# Fitting a helical minibinder to Streptomyces carbonic anhydrase

How can a binder grip a surface built largely from small side chains? This site on a Streptomyces carbonic anhydrase presented a helical patch of glycine, proline and aliphatic residues, flanked by an aspartate and an arginine-bearing loop. A 64-residue minibinder had to cover shallow nonpolar ground while accommodating charges of both signs. All structures and binding effects described here are predictions, not laboratory measurements.

Target sequence: MERAESPLRQLIDRARVYPALAAAHKVALDDLVAGPMPGAMVISCSDARVVPAFVMAGCPGDLFELRTYGGRVPPYQAGATTGEARTIEYAVNELKVSDIIVYGHSHCEAVVPVHDRRTTEVTDASDATTATGELTAAGHWHVLRQLDALGGYPCVVPLLAAGSLRLHAWFHEMETGTTLAHRPRANAFLPL

Starting binder: MMSDEERRRRRRRLRIVRQLARWIAELEERLAQFGPGDDSDEVWQIRRAVRRFKRRRRRIRRLL

This is the structural model for those sequences.
């Protein structure tokens, strides 16, 4: 009887079989060694329930990812570079991505801690519907705030002006698996 | 009489105002490249950015 008692053992086992899986799925490993050319960067939460590559990528190398707590984008500060800021600048200056997606999600701990929502006194279905709507709106505002921070990077603004870079605010609904996109004209998150 | 720290803050604020003015001008030049009546998401995104930068520039100018 084998016991799967260590999460690390399972990770080791999966890592050991990856070369065979890559061959079976025809992953071109030599193309990856030569240097992938992703067209897009995704900035998303580290939440284990949200995996942008699973949602939107077909192969290794398709996306350049930055994963942070809450998908937070630090405001630009000249002379005080963080790892996140350097990752963003690399995607823009070196990889020359044409699109950056800030990918938010429902039930994000960084936006509204779940235990704080549970302490809300909800007495009927109307109150529960209102509380859910407020949580969703907070998640949407959080994503847009990160998009605005990204738009303040000196490497980003000239490329927006040149039309060679576009920024997107997307939102993953965990309940349905649906991805919404912010439509600036409507000022609303709508299905892709 | 302005202290050294106050002079440093003023110089930083002036640099920010100038940077915002340059970005606003670049983005408005981009908007002019779109056709009349263009209602694309890109046009609206750029308009949003210009409005945000103009508000920030105005706020910082009040501190000068």
């Amino acid at each position: 009887m084998e016991r799967a008692e260590s999460p690390l053992r399972q990770l080791i086992d999966r890592a050991r079989v990856y070369p065979a899986l890559a061959a079976a799925h025809k992953v071109a490993l030599d193309d990856l060694v030569a240097g992938p050319m992703p067209g897009a960067m995704v900035i998303s939460c580290s939440d284990a329930r949200v995996v942008p590559a699973f949602v939107m990528a077909g192969c290794p190398g398709d996306l350049f990812e930055l994963r942070t707590y809450g998908g937070r984008v630090p405001p630009y500060q000249a002379g005080a570079t963080t790892g996140e800021a350097r990752t963003i600048e690399y995607a823009v200056n070196e990889l020359k991505v044409s699109d950056i997606i800030v990918y938010g999600h429902s039930h994000c701990e960084a936006v509204v801690p779940v235990h704080d929502r549970r302490t809300t006194e909800v007495t009927d279905a109307s109150d529960a519907t209102t509380a859910t709507g407020e949580l969703t709106a907070a998640g949407h505002w959080h994503v847009l705030r990160q998009l605005d921070a990204l738009g303040g990077y000196p490497c980003v603004v000239p490329l927006l002006a040149a039309g060679s870079l576009r920024l997107h605010a997307w939102f993953h609904e965990m309940e349905t698996g649906t991805t919404l996109a912010h439509r600036p004209r409507a000022n609303a998150f709508l299905p892709l | 009489m302005m202290s050294d720290e106050e002079r440093r803050r003023r110089r930083r604020r002036l640099r920010i105002v100038r940077q915002l003015a340059r970005w606003i001008a670049e983005l408005e030049e981009r908007l002019a490249q779109f056709g009349p009546g263009d209602d694309s998401d890109e046009v609206w995104q750029i308009r949003r950015a210009v409005r945000r930068f103009k508000r920030r520039r105005r706020r910082i100018r009040r501190l000068l």

The binder's first helix laid W23, L27 and R30 along the target stretch from G152 to A161. Binder D39, in a loop, and D41 and W44, in the second helix, met target R183 to R185. Further along that helix, Q45 reached target L167, R48 and R52 paired with target D148, and F53 rested on target V157.

Every swap below was made in the binder and compared with the current lead, initially this starting design.

## Round 1: R30K+R52Y

The modelled interaction weakened with R30K+R52Y. Binder R30 had rested on target A161, while R52 had held target D148 through packing, a salt bridge and a backbone hydrogen bond. Tyrosine cannot form that salt bridge, but the variant had no reliable pose, and neither swap could be blamed individually.

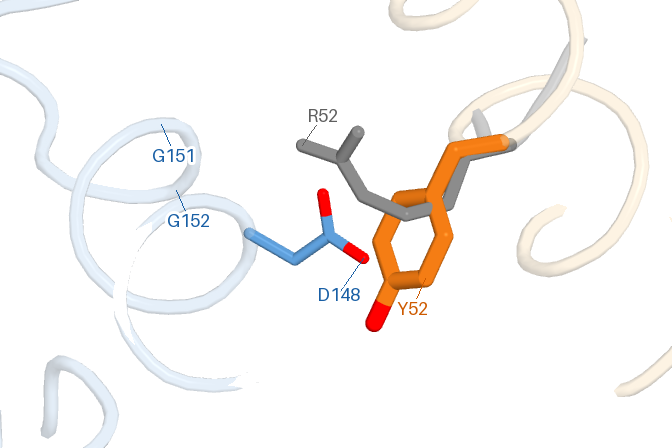
R52Y is overlaid on the earlier pose near target D148, G151 and G152, with the old side chain gray, the new one orange and target residues blue. These views use one predicted model apiece and draw its polar contacts as dashes; the text counts only contacts that most of the models share.

## Round 2: R30K+E42K

R30K+E42K was inferior by the score. Binder E42, in the second helix, had only grazed target G163, and its swap reversed a charge. Again no dependable pose emerged. R30K was common to both rounds, which made it suspect without establishing its effect.

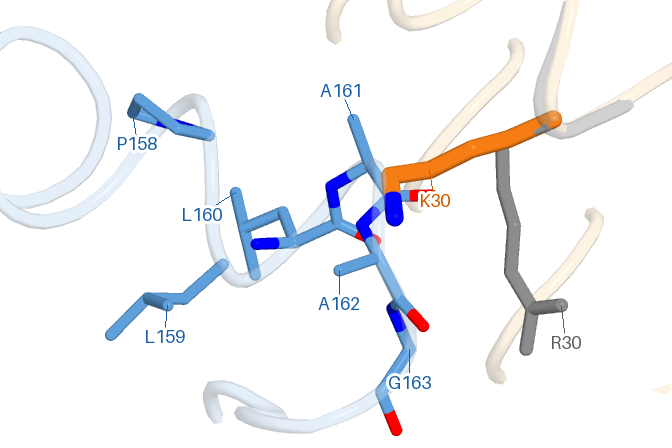
R30K is overlaid on the earlier pose beside target P158 to G163.

## Round 3: A49L

A49L made the modelled interaction much stronger and became the current lead. Alanine at this second-helix position had made no consistent contact, whereas leucine brushed target G151 and L160. Binder F53 also gained packing on target G151, and D41 on target R183. The direct contacts were light for such a gain, so the larger nonpolar side chain may have helped seat the whole helix.

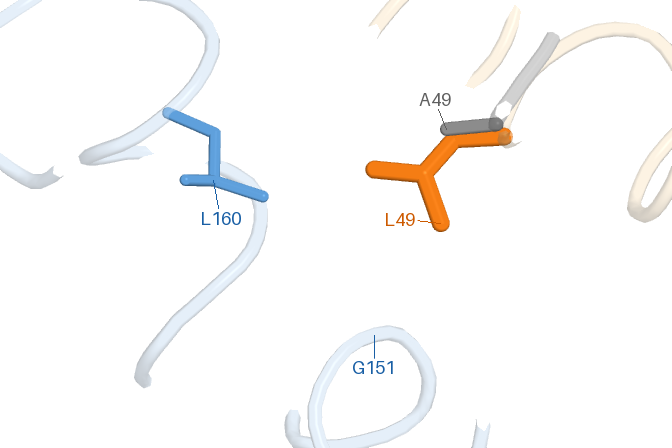
A49L is shown with target G151 and L160.

## Round 4: W23Y

With W23Y, the modelled interaction became much weaker. The binder's tryptophan had spanned target G152, Y153, P154 and V157, while tyrosine retained only V157. Binder Q45 gained packing on target P184. Lost coverage was a tempting explanation, but one variant could not establish it.

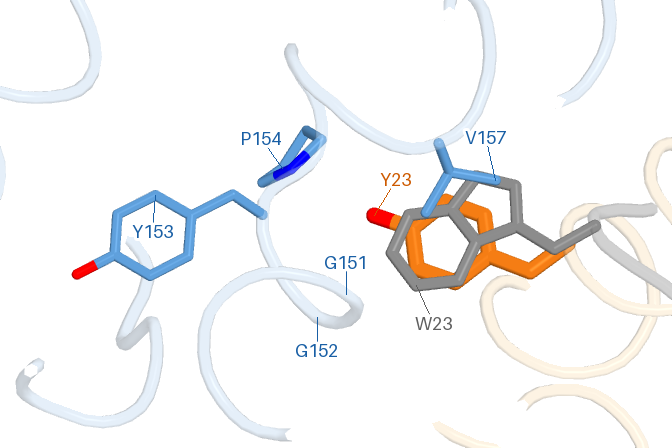
W23Y is shown against target G151 to P154 and V157.

## Round 5: L27P+R48I

L27P+R48I proved far inferior by the score. Binder L27 had packed on target V157 and A161, and R48 had paired with target D148. The variant could not be placed confidently. Proline lacks the amide hydrogen needed for helical hydrogen bonding and may have distorted the first helix, although its effect was not isolated.

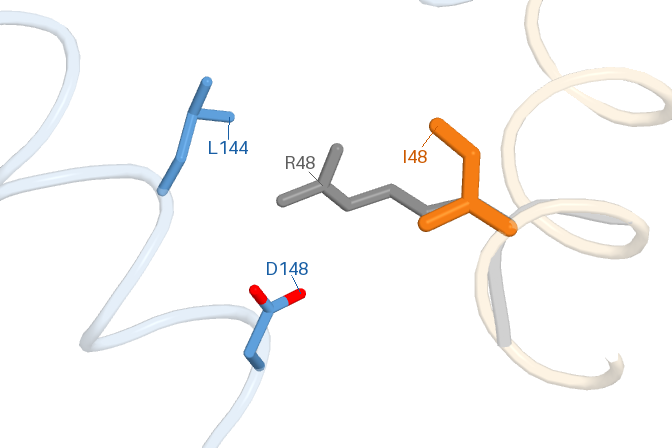
R48I is overlaid on the earlier pose near target L144 and D148.

## Round 6: W23N

W23N left the modelled interaction essentially unchanged, and the current lead stayed. Like tyrosine, asparagine kept only target V157. Binder E42 and R48 gained packing on target R166 and L144, respectively, while D41 lost its packing on target R183 and Q45 left target L167. Broad coverage at position 23 was evidently dispensable, and the contacts did not explain why tyrosine had fared so much worse.

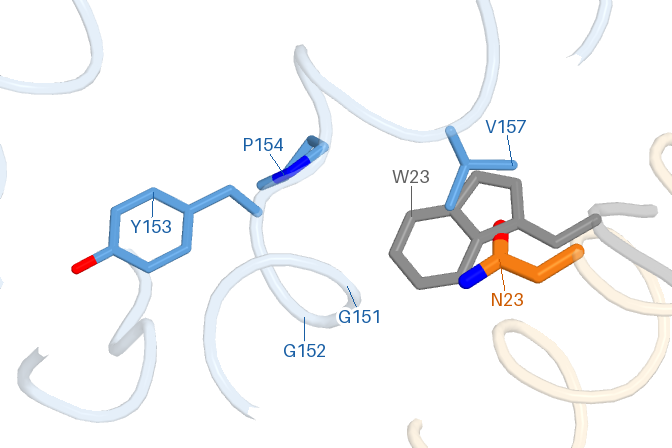
W23N is shown against target G151 to P154 and V157.

## Round 7: R30P

Introducing R30P weakened the modelled interaction. Proline still packed on target A161, and binder D41 gained a hydrogen bond to the backbone of target R185. With the contact preserved, the cost may have come from straining the first helix or removing arginine's charge.

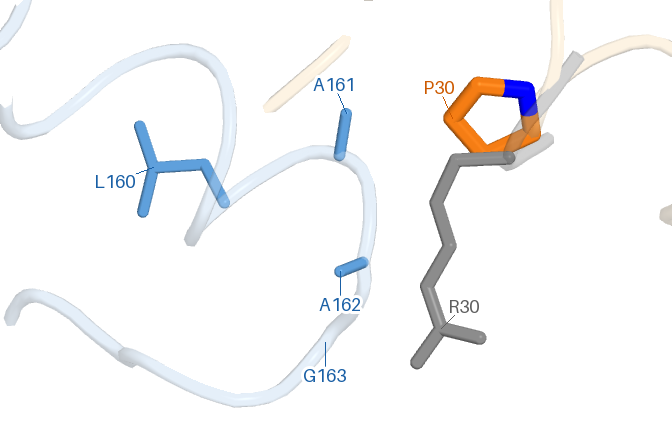
R30P is shown beside target L160 to G163.

## Round 8: R48E

R48E was about level with the current lead by the score and was not kept. The salt bridge to target D148 disappeared, and glutamate found no stable partner. Binder W23, Q45 and F53 also lost packing on target G152, L167 and G151, respectively. Tolerance of a charge reversal suggested that this salt bridge contributed little, perhaps because binder R52 also served D148.

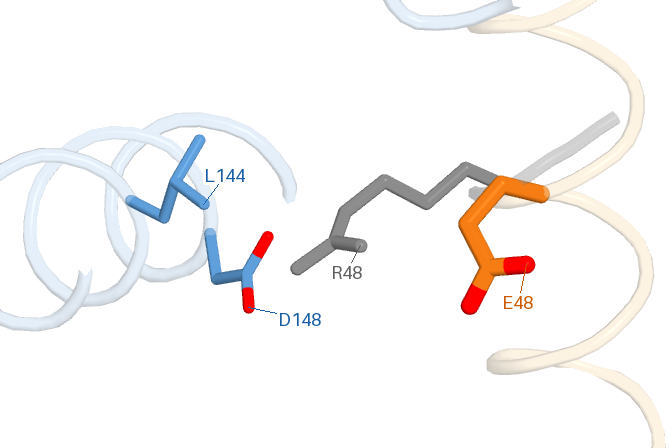
R48E is shown with target L144 and D148.

## Round 9: R52Q

The modelled interaction grew weaker with R52Q. Glutamine preserved the second helix's packing on target D148 but, being neutral, lost the salt bridge. Of the two binder arginines facing this aspartate, R52 thus appeared to supply the more valuable charge.

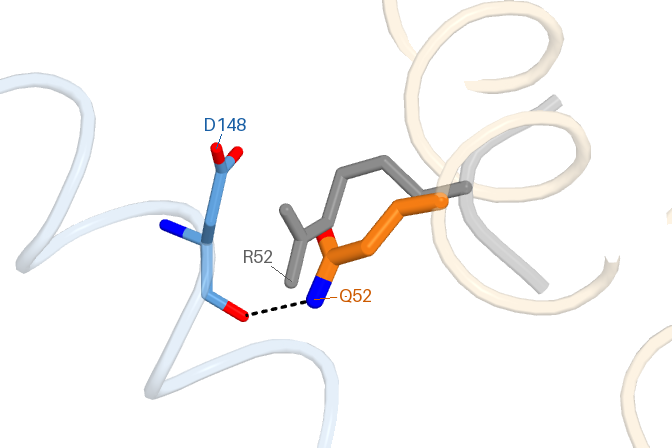
R52Q is shown facing target D148.

## Round 10: W23F+W44R

By the score, W23F+W44R was greatly inferior, and it yielded no trustworthy pose. Binder W23 had covered the patch around target P154, and W44 had lain on target P184 and R185. Arginine at 44 would replace a broad ring with a positive charge beside another arginine, a plausible but unisolated penalty.

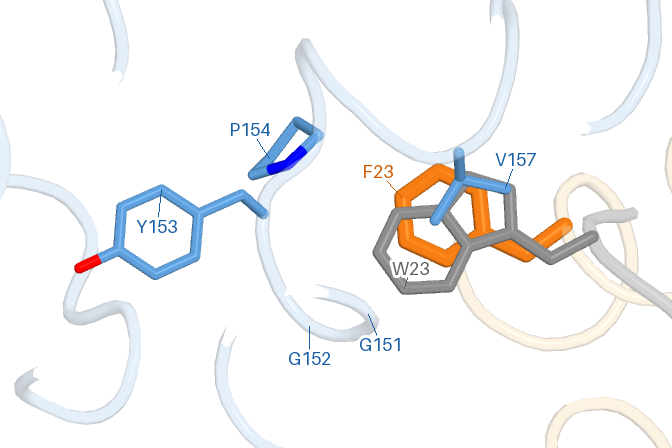
W23F is shown with target G151 to P154 and V157.

## Round 11: R30W+R48N

R30W+R48N sharply weakened the modelled interaction. Tryptophan kept the packing on target A161, while asparagine gave up target D148 and merely skimmed P184. Binder D41, E42 and Q45 gained contacts with target R185, R166 and P184, to no net benefit. Since position 48 had tolerated glutamate, suspicion leaned toward position 30, though the contacts did not settle it.

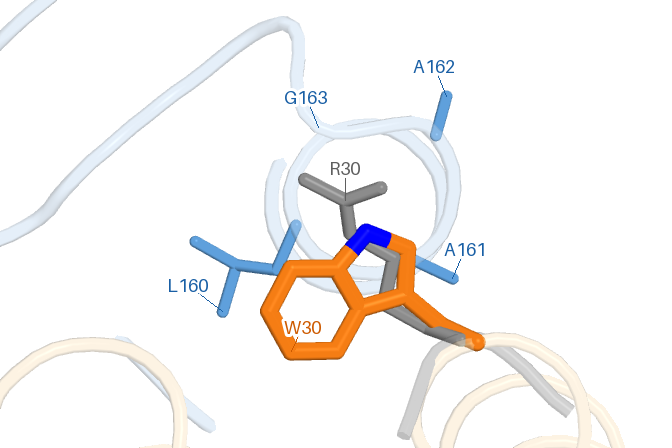
R30W is shown beside target L160 to G163.

## Round 12: W23D+R48H

The pair W23D+R48H was inferior by the score. Aspartate retained only target V157, and histidine replaced the salt bridge to target D148 with a hydrogen bond. Binder D41 and Q45 again picked up target R185 and P184. A carboxylate beside a nonpolar patch may have been costly to desolvate, but the swaps were not separated.

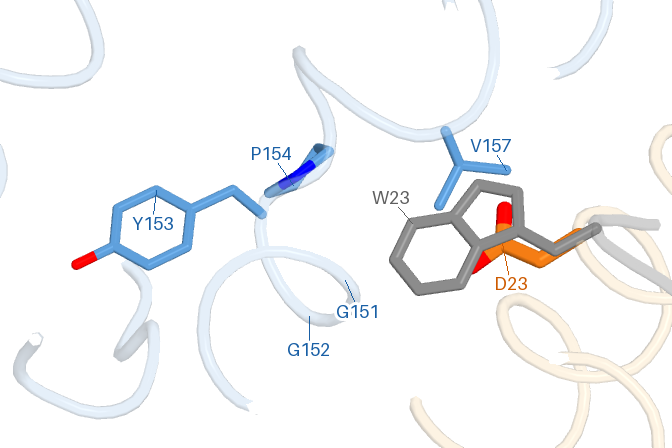
W23D is shown against target G151 to P154 and V157.

## Round 13: Q19M+W23F

Q19M+W23F strengthened the modelled interaction, and both swaps entered the current lead. In the first helix, Q19 had lacked a regular partner, whereas methionine packed on target Y76. Phenylalanine kept target G152, P154 and V157 but released Y153. Binder D41 bonded to the backbone of target R185, Q45 shifted its packing from target L167 to P184, and F53 moved from target G151 to G152.

Methionine suits an aromatic neighbour, and a phenyl ring suits exposed glycine and proline, so either could have helped. The result also pointed toward W44R as the likelier liability in round 10.

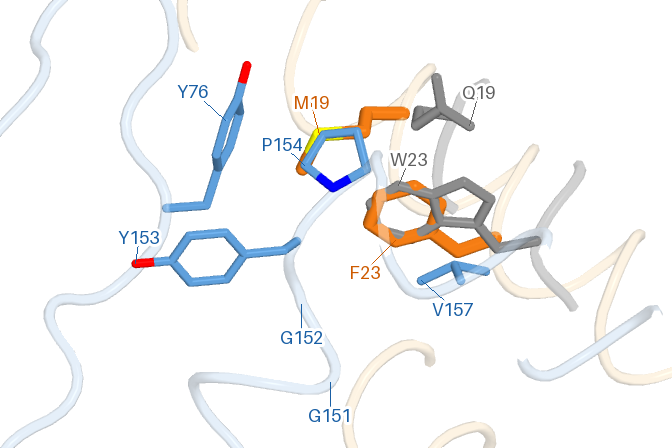
Q19M+W23F is shown with target Y76, G151 to P154 and V157.

## Round 14: E26M+F53H

E26M+F53H was superior by the score and was carried forward as the current lead. Binder E26 had only skirted target V157, P158 and A161, while methionine packed on P158. Histidine traded F53's packing on target G152 for a hydrogen bond to the backbone of G151. Binder L27 lost target A161. Both swaps made chemical sense, one matching a nonpolar ring and the other an accessible backbone, but their shares of the gain were unknown.

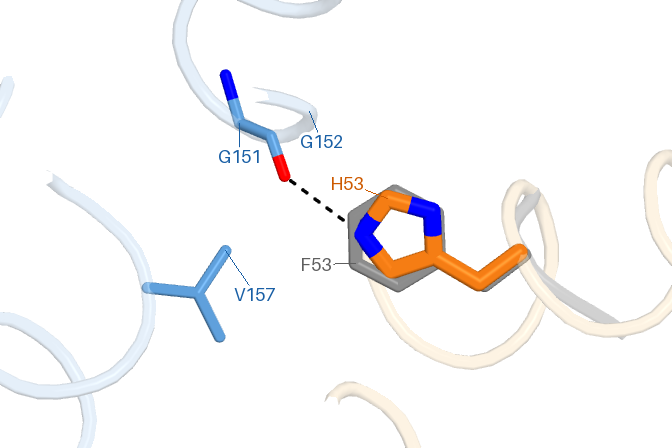
F53H is shown with target G151, G152 and V157.

## Round 15: M26G+R48G

A weaker modelled interaction followed M26G+R48G. Glycine at 26 lost target P158 and only grazed A161, which binder L27 regained. Glycine at 48 lost target D148. Besides removing contacts, the swaps put a flexible residue in each helix, which may have loosened the scaffold.

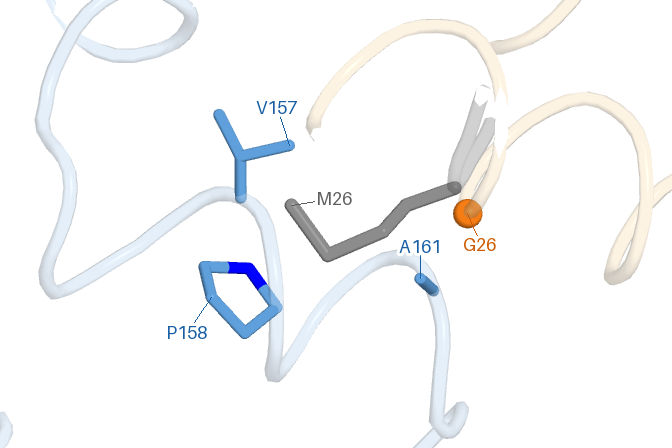
M26G is shown near target V157, P158 and A161.

## Round 16: F23Y+R30S

F23Y+R30S left the modelled interaction far weaker. Both new residues kept their predecessors' packing and added backbone hydrogen bonds, Y23 to target G152 and S30 to target A161. Binder L27 regained target A161, but M19 lost target Y76. That loss may have mattered, and tyrosine at 23 had fared poorly before, yet neither swap was isolated here. Extra hydrogen bonds did not guarantee improvement.

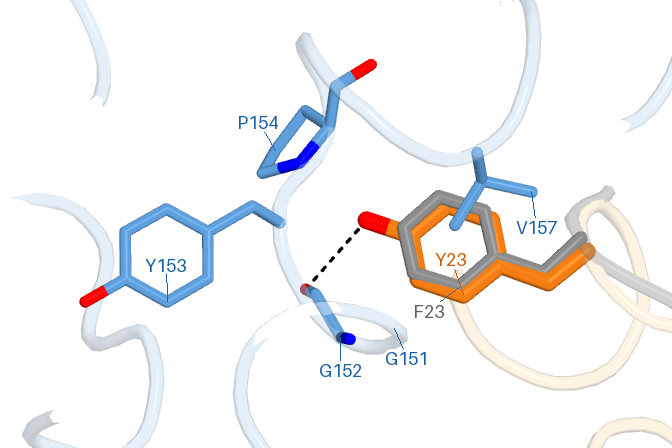
F23Y is shown against target G151 to P154 and V157.

## The resulting design

The best design came from round 14 and carried Q19M+W23F+E26M+A49L+F53H. It was far superior to the start by the score, with a confidently predicted interface.

Final binder: MMSDEERRRRRRRLRIVRMLARFIAMLEERLAQFGPGDDSDEVWQIRRLVRRHKRRRRRIRRLL

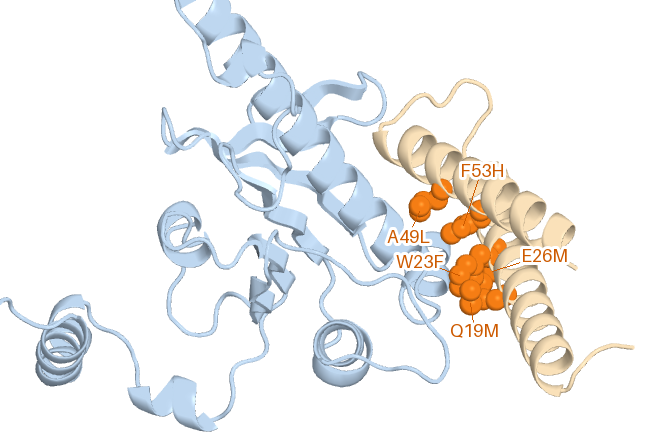
The final complex shows the target in pale blue and the binder in pale orange, with side chains changed from the start as orange spheres.

## What this target wants

Along the binder's first helix, the predictions favored nonpolar contacts: M19 on target Y76, F23 on G152, P154 and V157, M26 on P158, and L27 on V157. The three new residues were favored only in combinations. They also favored keeping R30 beside target A161, since every variant replacing it fared worse.

In the second helix, the clearest preferences were leucine at 49 near target G151 and a positive charge at 52 for D148. H53 offered a hydrogen bond to the G151 backbone, while position 48 appeared more permissive. Binder D39, D41, W44 and Q45 held target R183 to R185 and L167 through acidic, aromatic and polar groups, though none was tested alone.

The predictions argued against tyrosine at 23, proline within the first helix and neutralizing R52. More tentatively, they disfavored aspartate at 23, arginine at 44 and glycine in the contact helices.